# Mutating a minibinder against ureidoglycolate hydrolase

The target is ureidoglycolate hydrolase from the Terrabacteria group: MRQIKFKELSLEAFKQYGSFANMLEPDGYCFEGPVSRFYRDCTQQYLGTGGQASFSLCQIWERPLVIDGGEYHNYCEEAILPLDGDILMYVGPATASEFPPLDEIEVFRVPKGTLVVVNPGVWHFLPFPFQCQKVNILCILPERTYMNDCYVKELEEDDRLEIVLD

The starting binder has 83 residues: MAEEGWFTPEQQAKFDELMDKAVFLKRQARNSKSKKIDKLIRELFGYIREILEAAREGKNEEIDKVLEELKKATEELEKVIKE

The predicted pose of the binder on its target:
Amino acid sequence: MRQIKFKELSLEAFKQYGSFANMLEPDGYCFEGPVSRFYRDCTQQYLGTGGQASFSLCQIWERPLVIDGGEYHNYCEEAILPLDGDILMYVGPATASEFPPLDEIEVFRVPKGTLVVVNPGVWHFLPFPFQCQKVNILCILPERTYMNDCYVKELEEDDRLEIVLD
Amino acid sequence: MAEEGWFTPEQQAKFDELMDKAVFLKRQARNSKSKKIDKLIRELFGYIREILEAAREGKNEEIDKVLEELKKATEELEKVIKE
Repeated sequence: MRQIKFKELSLEAFKQYGSFANMLEPDGYCFEGPVSRFYRDCTQQYLGTGGQASFSLCQIWERPLVIDGGEYHNYCEEAILPLDGDILMYVGPATASEFPPLDEIEVFRVPKGTLVVVNPGVWHFLPFPFQCQKVNILCILPERTYMNDCYVKELEEDDRLEIVLD
Repeated sequence: MAEEGWFTPEQQAKFDELMDKAVFLKRQARNSKSKKIDKLIRELFGYIREILEAAREGKNEEIDKVLEELKKATEELEKVIKE
């Protein structure tokens, strides 16, 4: 089985896939008062022509660190926010074929409370809890994306990758 | 000038048109084994990413510049697919 190591999330390493913001320790423009701070537009998500955003909860449990599929959305970005634990998440550049670019994917550790926004066409899939048993993940997409703008590919065993932690 | 966030109405219309065309061409090419087509698809979606990044940062002149690059890339891909 092909092996892959994870990277820490950084602006330089992630720039070809999307954006992210630490929502627990934000930076940037802030309206500061005596009992509050308001950080405007930590990041933003393109929703395409859809009218409504859908706020979904993805619950993931500990499992073997095997990448066994891929998905993408062409018309919008996807926002992903781990609520209560760190996750491992892979991304890959857009491709002509409906098959993930296995030699070019990268795996990132996304800290709890870091909002990730994945660009249109970027390959990704179900993340993994990082050194914990379960993570609740807020997922934000335009309404009806799962019906109208979601391609999913399952990988045969020979095409799967194992994430190694060292 | 356009306010914070996304696009002027003109920019939005152009981006919507080019996005629809890019996705149509990507779907039309989905079974291609051509390295040239794969490179052009990556360029198309790279320009889409740059437009969205520029919009998030309020860089209006950059949005128009990259919209023109996206237009050229879609025209080149359309030509190559028909070969």

All structures and binding outcomes here are computed predictions, not measurements.

## Round 1: arginine 42 to phenylalanine

Arg42, on the binder's second helix, forms a salt bridge with target Glu104. Mutating it to phenylalanine reduces predicted binding, so the starting design stays. The ring rests against target Pro93, which probably cannot make up for the lost charge pair.

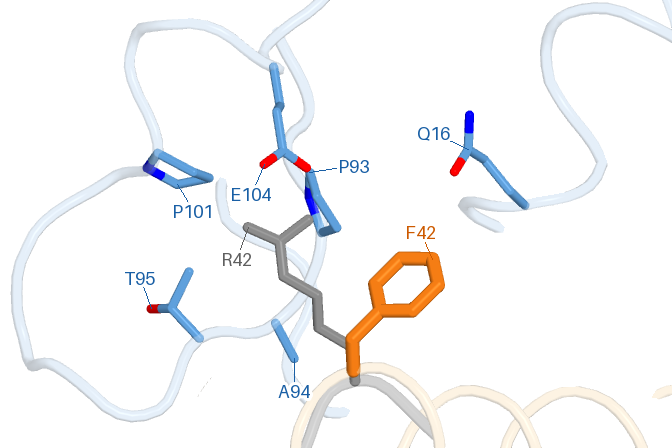
Binder arginine 42 to phenylalanine, with the old side chain gray, the new one orange, and target residues including Pro93 and Glu104 blue. Dashes in these pictures mark polar contacts in a single prediction; the text goes by what most predictions agree on, which may be fewer bonds.

## Round 2: aspartate 16 to histidine

On the binder's first helix, Asp16 only grazes target Tyr46 and Thr49. Histidine here scores above the start, giving the best design so far. It settles against Thr49, and binder Met19 now reaches target Pro120, although binder Trp6 loses some packing. A largely neutral ring may suit this spot better than a short carboxylate.

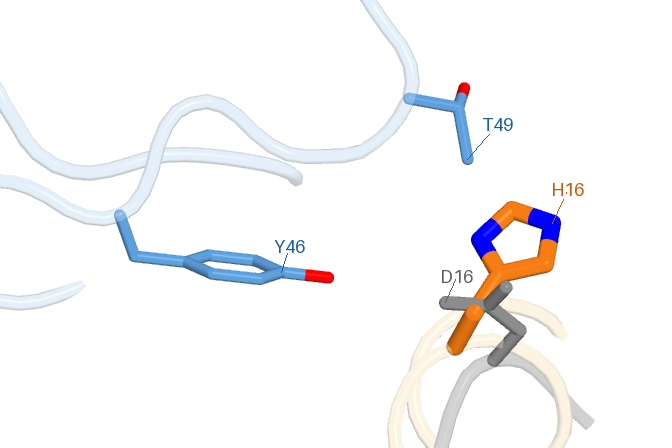
Binder aspartate 16 to histidine, beside target Tyr46 and Thr49.

## Round 3: aspartate 38 to glutamate, leucine 52 to tryptophan

On the second helix, binder Asp38 hydrogen-bonds to the backbone of target Ala96, while binder Leu52 lies against target Tyr46, Glu77 and Pro120. The pair of mutations is expected to hurt badly and is dropped. The binder can no longer be placed reliably, so there are no new contacts to read. Tryptophan may be too bulky, but neither mutation is tested alone.

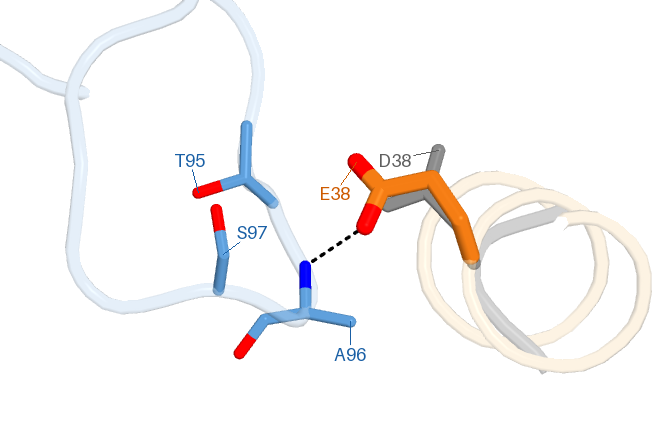
Binder aspartate 38 to glutamate, with target Thr95, Ala96 and Ser97.

## Round 4: methionine 19 to leucine, aspartate 38 to glutamate

Binder Met19, on the first helix, touches target Tyr46, Tyr75 and Pro120, and binder Asp38 bonds to and packs against target Ala96. Predicted binding is improved, and both mutations carry forward.

Leucine keeps the two tyrosines, glutamate keeps the backbone hydrogen bond, and binder Phe7 joins in at target Tyr46. The contacts do not show which mutation helps, but glutamate is evidently tolerated, pointing to tryptophan as the trouble in round 3.

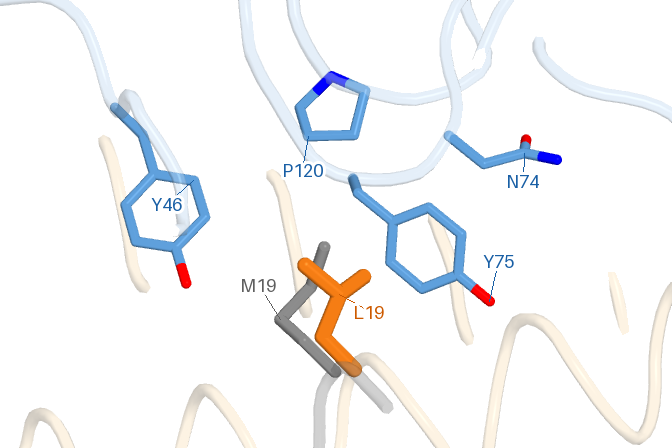
Binder methionine 19 to leucine, among target Tyr46, Tyr75 and Pro120.

## Round 5: arginine 42 to glutamate

This mutation reverses the charge of binder Arg42, the partner of target Glu104. It scores far below the best design so far, and arginine stays. Two carboxylates now sit close together, so repulsion likely compounds the loss of the salt bridge.

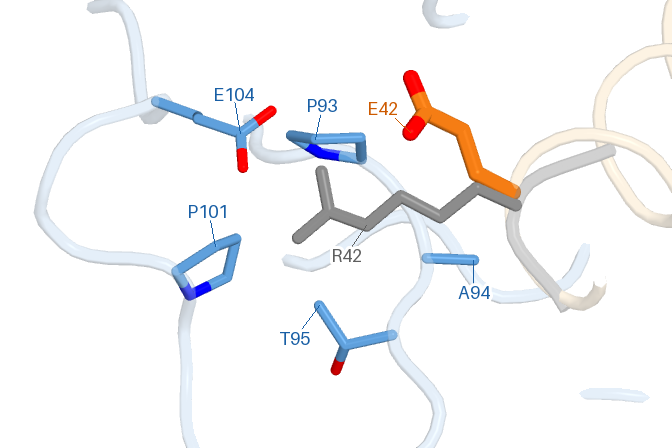
Binder arginine 42 to glutamate, near target Pro93 and Glu104.

## Round 6: histidine 16 to isoleucine, aspartate 20 to arginine, lysine 26 to phenylalanine, arginine 56 to histidine

Binder His16 and Asp20 make only glancing contact at this stage. Binder Lys26, on the first helix, lies against target Tyr72 and hydrogen-bonds to Asn74, while binder Arg56, on the second, touches target Ser19 and Gln44. The set is predicted to diminish binding sharply and is discarded.

The binder's Ile16 and Arg20 remain peripheral. Its Phe26 keeps Tyr72 but loses the Asn74 bond, and its His56 bonds to Gln44 but leaves Ser19. Losing the lysine's hydrogen bond is one plausible cost among four changes.

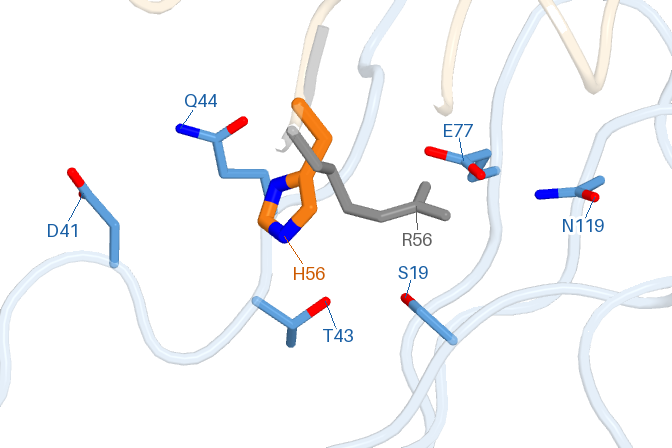
Binder arginine 56 to histidine, with target Ser19, Thr43, Gln44 and Glu77.

## Round 7: arginine 30 to alanine, arginine 56 to lysine

Binder Arg30, on the first helix, leans on target Glu98, and binder Arg56 on target Ser19 and Gln44. With these mutations predicted binding is reduced, so neither is kept. Alanine still touches Glu98, while lysine leaves Ser19 and forms a salt bridge with target Glu77. These contacts do not readily explain the decline.

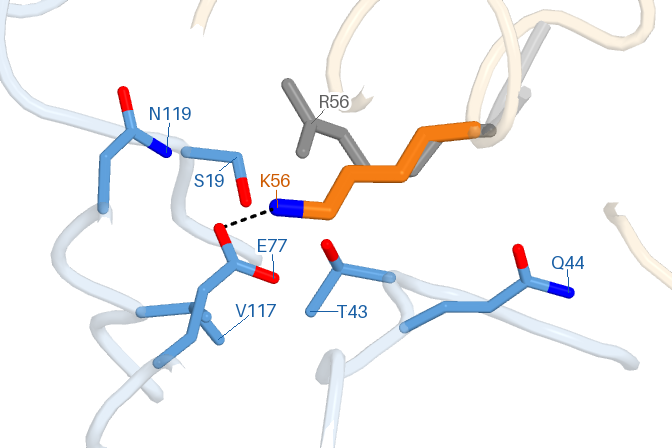
Binder arginine 56 to lysine, near target Ser19, Gln44 and Glu77.

## Round 8: arginine 30 to alanine, isoleucine 41 to valine

Binder Arg30, against target Glu98, is now trimmed along with binder Ile41, which meets target Ala96 from the second helix. Predicted binding is essentially unchanged, and the best design so far stands. Both smaller residues keep their partners, suggesting that the extra bulk contributes little, unless opposing effects cancel.

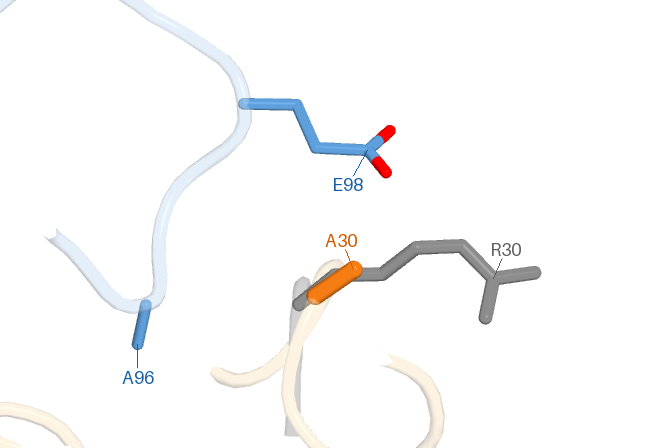
Binder arginine 30 to alanine, beside target Ala96 and Glu98.

## Round 9: valine 23 to leucine

Binder Val23, on the first helix, sits against target Asn74 and Tyr75. Leucine is expected to hurt and is not retained. It touches the same residues, and binder Asp20 gains a hydrogen bond to Tyr75, but binder Phe45 loses target Gly121. The longer side chain may nudge the neighbouring helix out of place.

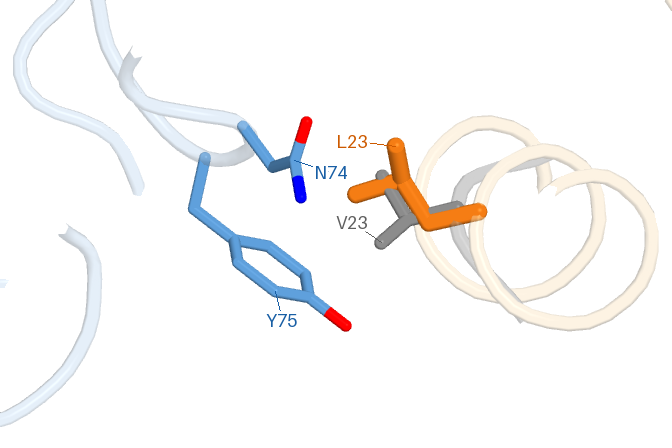
Binder valine 23 to leucine, with target Asn74 and Tyr75.

## Round 10: isoleucine 41 to valine, leucine 44 to valine, leucine 52 to isoleucine, arginine 56 to lysine

All four lie on the binder's second helix. Ile41 touches target Ala96, and Leu44 has no consistent partner on the target. Leu52 meets target Tyr46, Glu77 and Pro120, and Arg56 meets target Ser19 and Gln44. Together the mutations are predicted to boost binding, making this the best design so far.

Binder Lys56 pairs with Glu77 and hydrogen-bonds to Ser19 and the Gln44 backbone. Binder Ile52 keeps Tyr46 and Pro120 but releases Glu77, and binder Val41 adds target Thr95. Since lysine 56 and valine 41 brought no gain in their earlier pairings, context seems to matter. Perhaps isoleucine leaves lysine room to settle, though no single mutation can be credited.

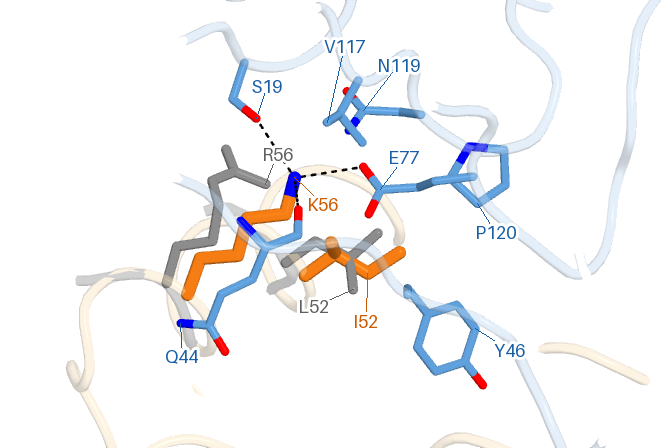
Binder arginine 56 to lysine and leucine 52 to isoleucine, with target Ser19, Gln44, Tyr46, Glu77 and Pro120.

## Round 11: histidine 16 to tyrosine, leucine 19 to methionine, valine 23 to leucine, glutamate 38 to aspartate

The binder's His16 touches target Thr49, its Leu19 and Val23 cover target Tyr46, Asn74 and Tyr75, and its Glu38 hydrogen-bonds to target Ala96 and Ser97. Predicted binding is greatly reduced, and the set is dropped.

Tyrosine adds contact with Tyr75, and methionine and leucine keep their predecessors' partners. However, aspartate loses Ser97, and binder Lys26 loses its packing against target Tyr72 and Asn74. The shorter acid and leucine 23, already unfavorable alone, may both contribute.

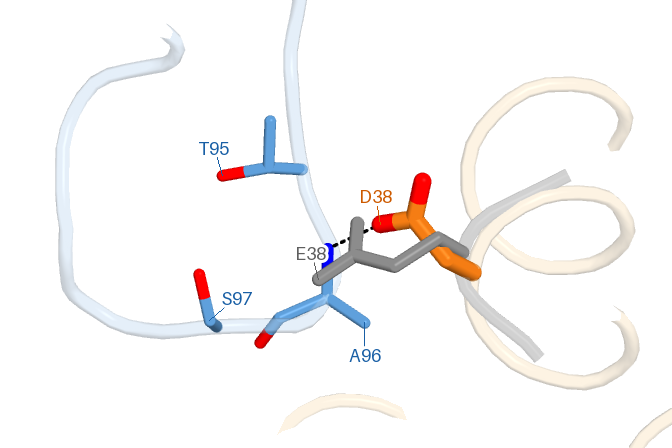
Binder glutamate 38 to aspartate, beside target Thr95, Ala96 and Ser97.

## Round 12: lysine 26 to valine, arginine 42 to lysine

Binder Lys26 lies along target Tyr72 and bonds to Asn74, while binder Arg42 touches target Pro93 and pairs with Glu104. This variant scores far below the best design so far and is set aside.

Lysine at 42 preserves the salt bridge but not the Pro93 contact. Valine merely brushes target Thr95, and binder Glu38 loses its bonds to the target backbone. Valine's short reach is a likely cause, though it is not isolated.

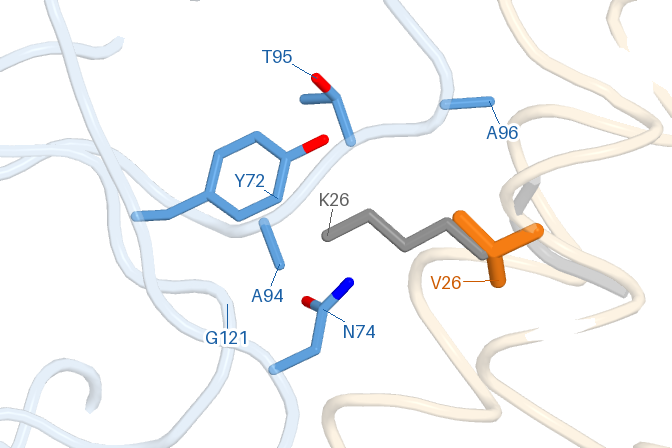
Binder lysine 26 to valine, near target Tyr72, Asn74 and Thr95.

## Round 13: valine 23 to histidine, lysine 26 to arginine, glutamate 38 to leucine, phenylalanine 45 to leucine

Binder Val23 and Lys26 cover target Tyr72, Asn74 and Tyr75, and binder Glu38 bonds to target Ala96 and Ser97. Binder Phe45, on the second helix, spans target Ala94, Pro120 and Gly121. These mutations are expected to hurt severely, and none is kept.

Histidine and arginine both bond to Asn74. Yet the leucine side chain at 38 cannot hydrogen-bond, and the one at 45 misses Pro120 and Gly121. Binder Ile48 also leaves Pro120. These losses probably outweigh the new polar contacts.

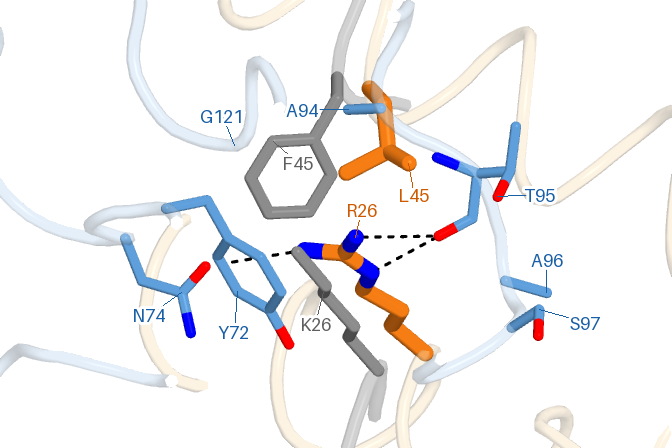
Binder lysine 26 to arginine and phenylalanine 45 to leucine, with target Tyr72, Asn74, Ala94, Thr95 and Gly121.

## Round 14: valine 23 to tyrosine, phenylalanine 45 to leucine

Binder Val23 faces target Asn74 and Tyr75, and binder Phe45 faces target Ala94, Pro120 and Gly121. The pair is predicted to diminish binding greatly and is discarded. Tyrosine bonds to the Asn74 backbone, but binder Lys26 loses Asn74, and leucine retains only Ala94. Crowding at one position and underfilling at the other could both be responsible.

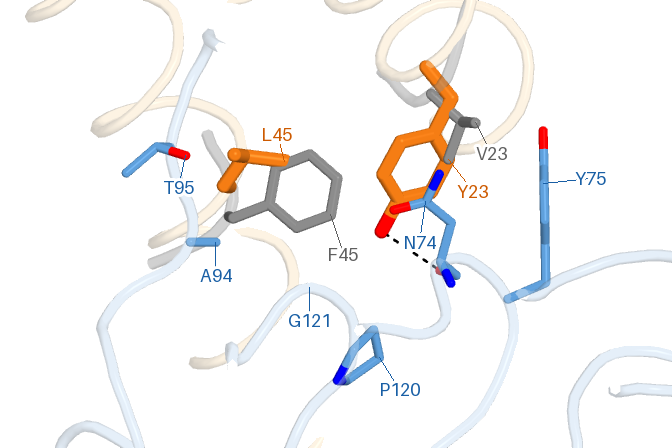
Binder valine 23 to tyrosine and phenylalanine 45 to leucine, among target Asn74, Tyr75, Ala94 and Pro120.

## Round 15: aspartate 20 to leucine, lysine 26 to arginine, arginine 49 to lysine, lysine 56 to arginine

The binder's Asp20 skims target Tyr75, and its Lys26 engages target Tyr72 and Asn74. On its second helix, Arg49 touches target Gln16 and Asn119, and Lys56 links target Ser19, Gln44 and Glu77. Predicted binding is reduced, so the set is not carried forward.

Leucine packs against Tyr75, binder Arg26 adds bonds to the target backbone, and binder Lys49 keeps both partners. Binder Arg56 retains the salt bridge without the hydrogen bonds to Ser19 and Gln44, and binder Glu38 loses target Ser97. Those missing bonds may account for the decline.

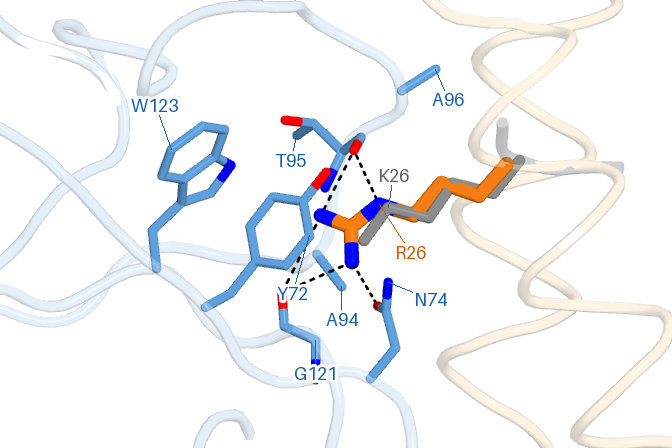
Binder lysine 26 to arginine, with target Tyr72, Asn74, Thr95 and Gly121.

## The final design and what the target favors

The best design overall comes from round 10 and scores far above the start, with a confidently predicted interface. Its new residues are His16, Leu19, Glu38, Val41, Val44, Ile52 and Lys56.

Its sequence is: MAEEGWFTPEQQAKFHELLDKAVFLKRQARNSKSKKIEKLVREVFGYIREIIEAAKEGKNEEIDKVLEELKKATEELEKVIKE

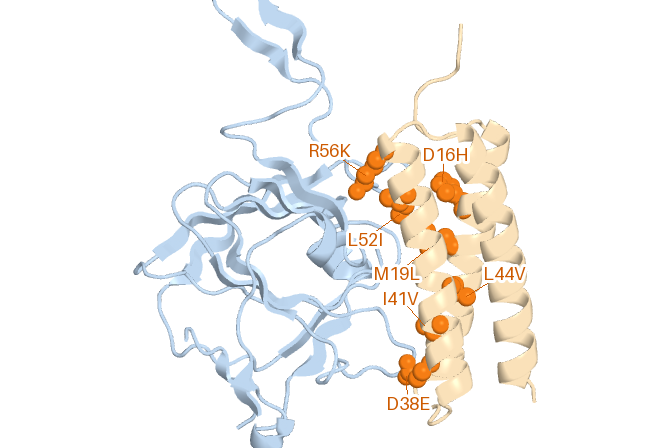
The final complex, with the target pale blue, the binder pale orange, and side chains that differ from the start as orange spheres.

The predictions favor a closely fitted hydrophobic centre. Binder Phe15, Leu19 and a compact Val23 cover target Tyr46 and Tyr75, while the binder's aromatic Phe45 and aliphatic Ile48 and Ile52 gather around target Pro120. At binder position 16, beside target Thr49, histidine is preferred to aspartate.

Around that centre, they favor polar side chains of suitable charge and reach: binder Arg42 for target Glu104, binder Lys26 for target Asn74, binder Glu38 for the target's Ala96 and Ser97 loop, and binder Lys56, alongside Ile52, for target Ser19, Gln44 and Glu77. Binder positions 30 and 41 appear to tolerate smaller residues.

Single mutations argue against removing or reversing the binder's positive charge at 42, and against leucine at 23. Combined mutations warn, less directly, against tryptophan at 52, leucine at 45, and hydrophobic replacements at 26 or 38.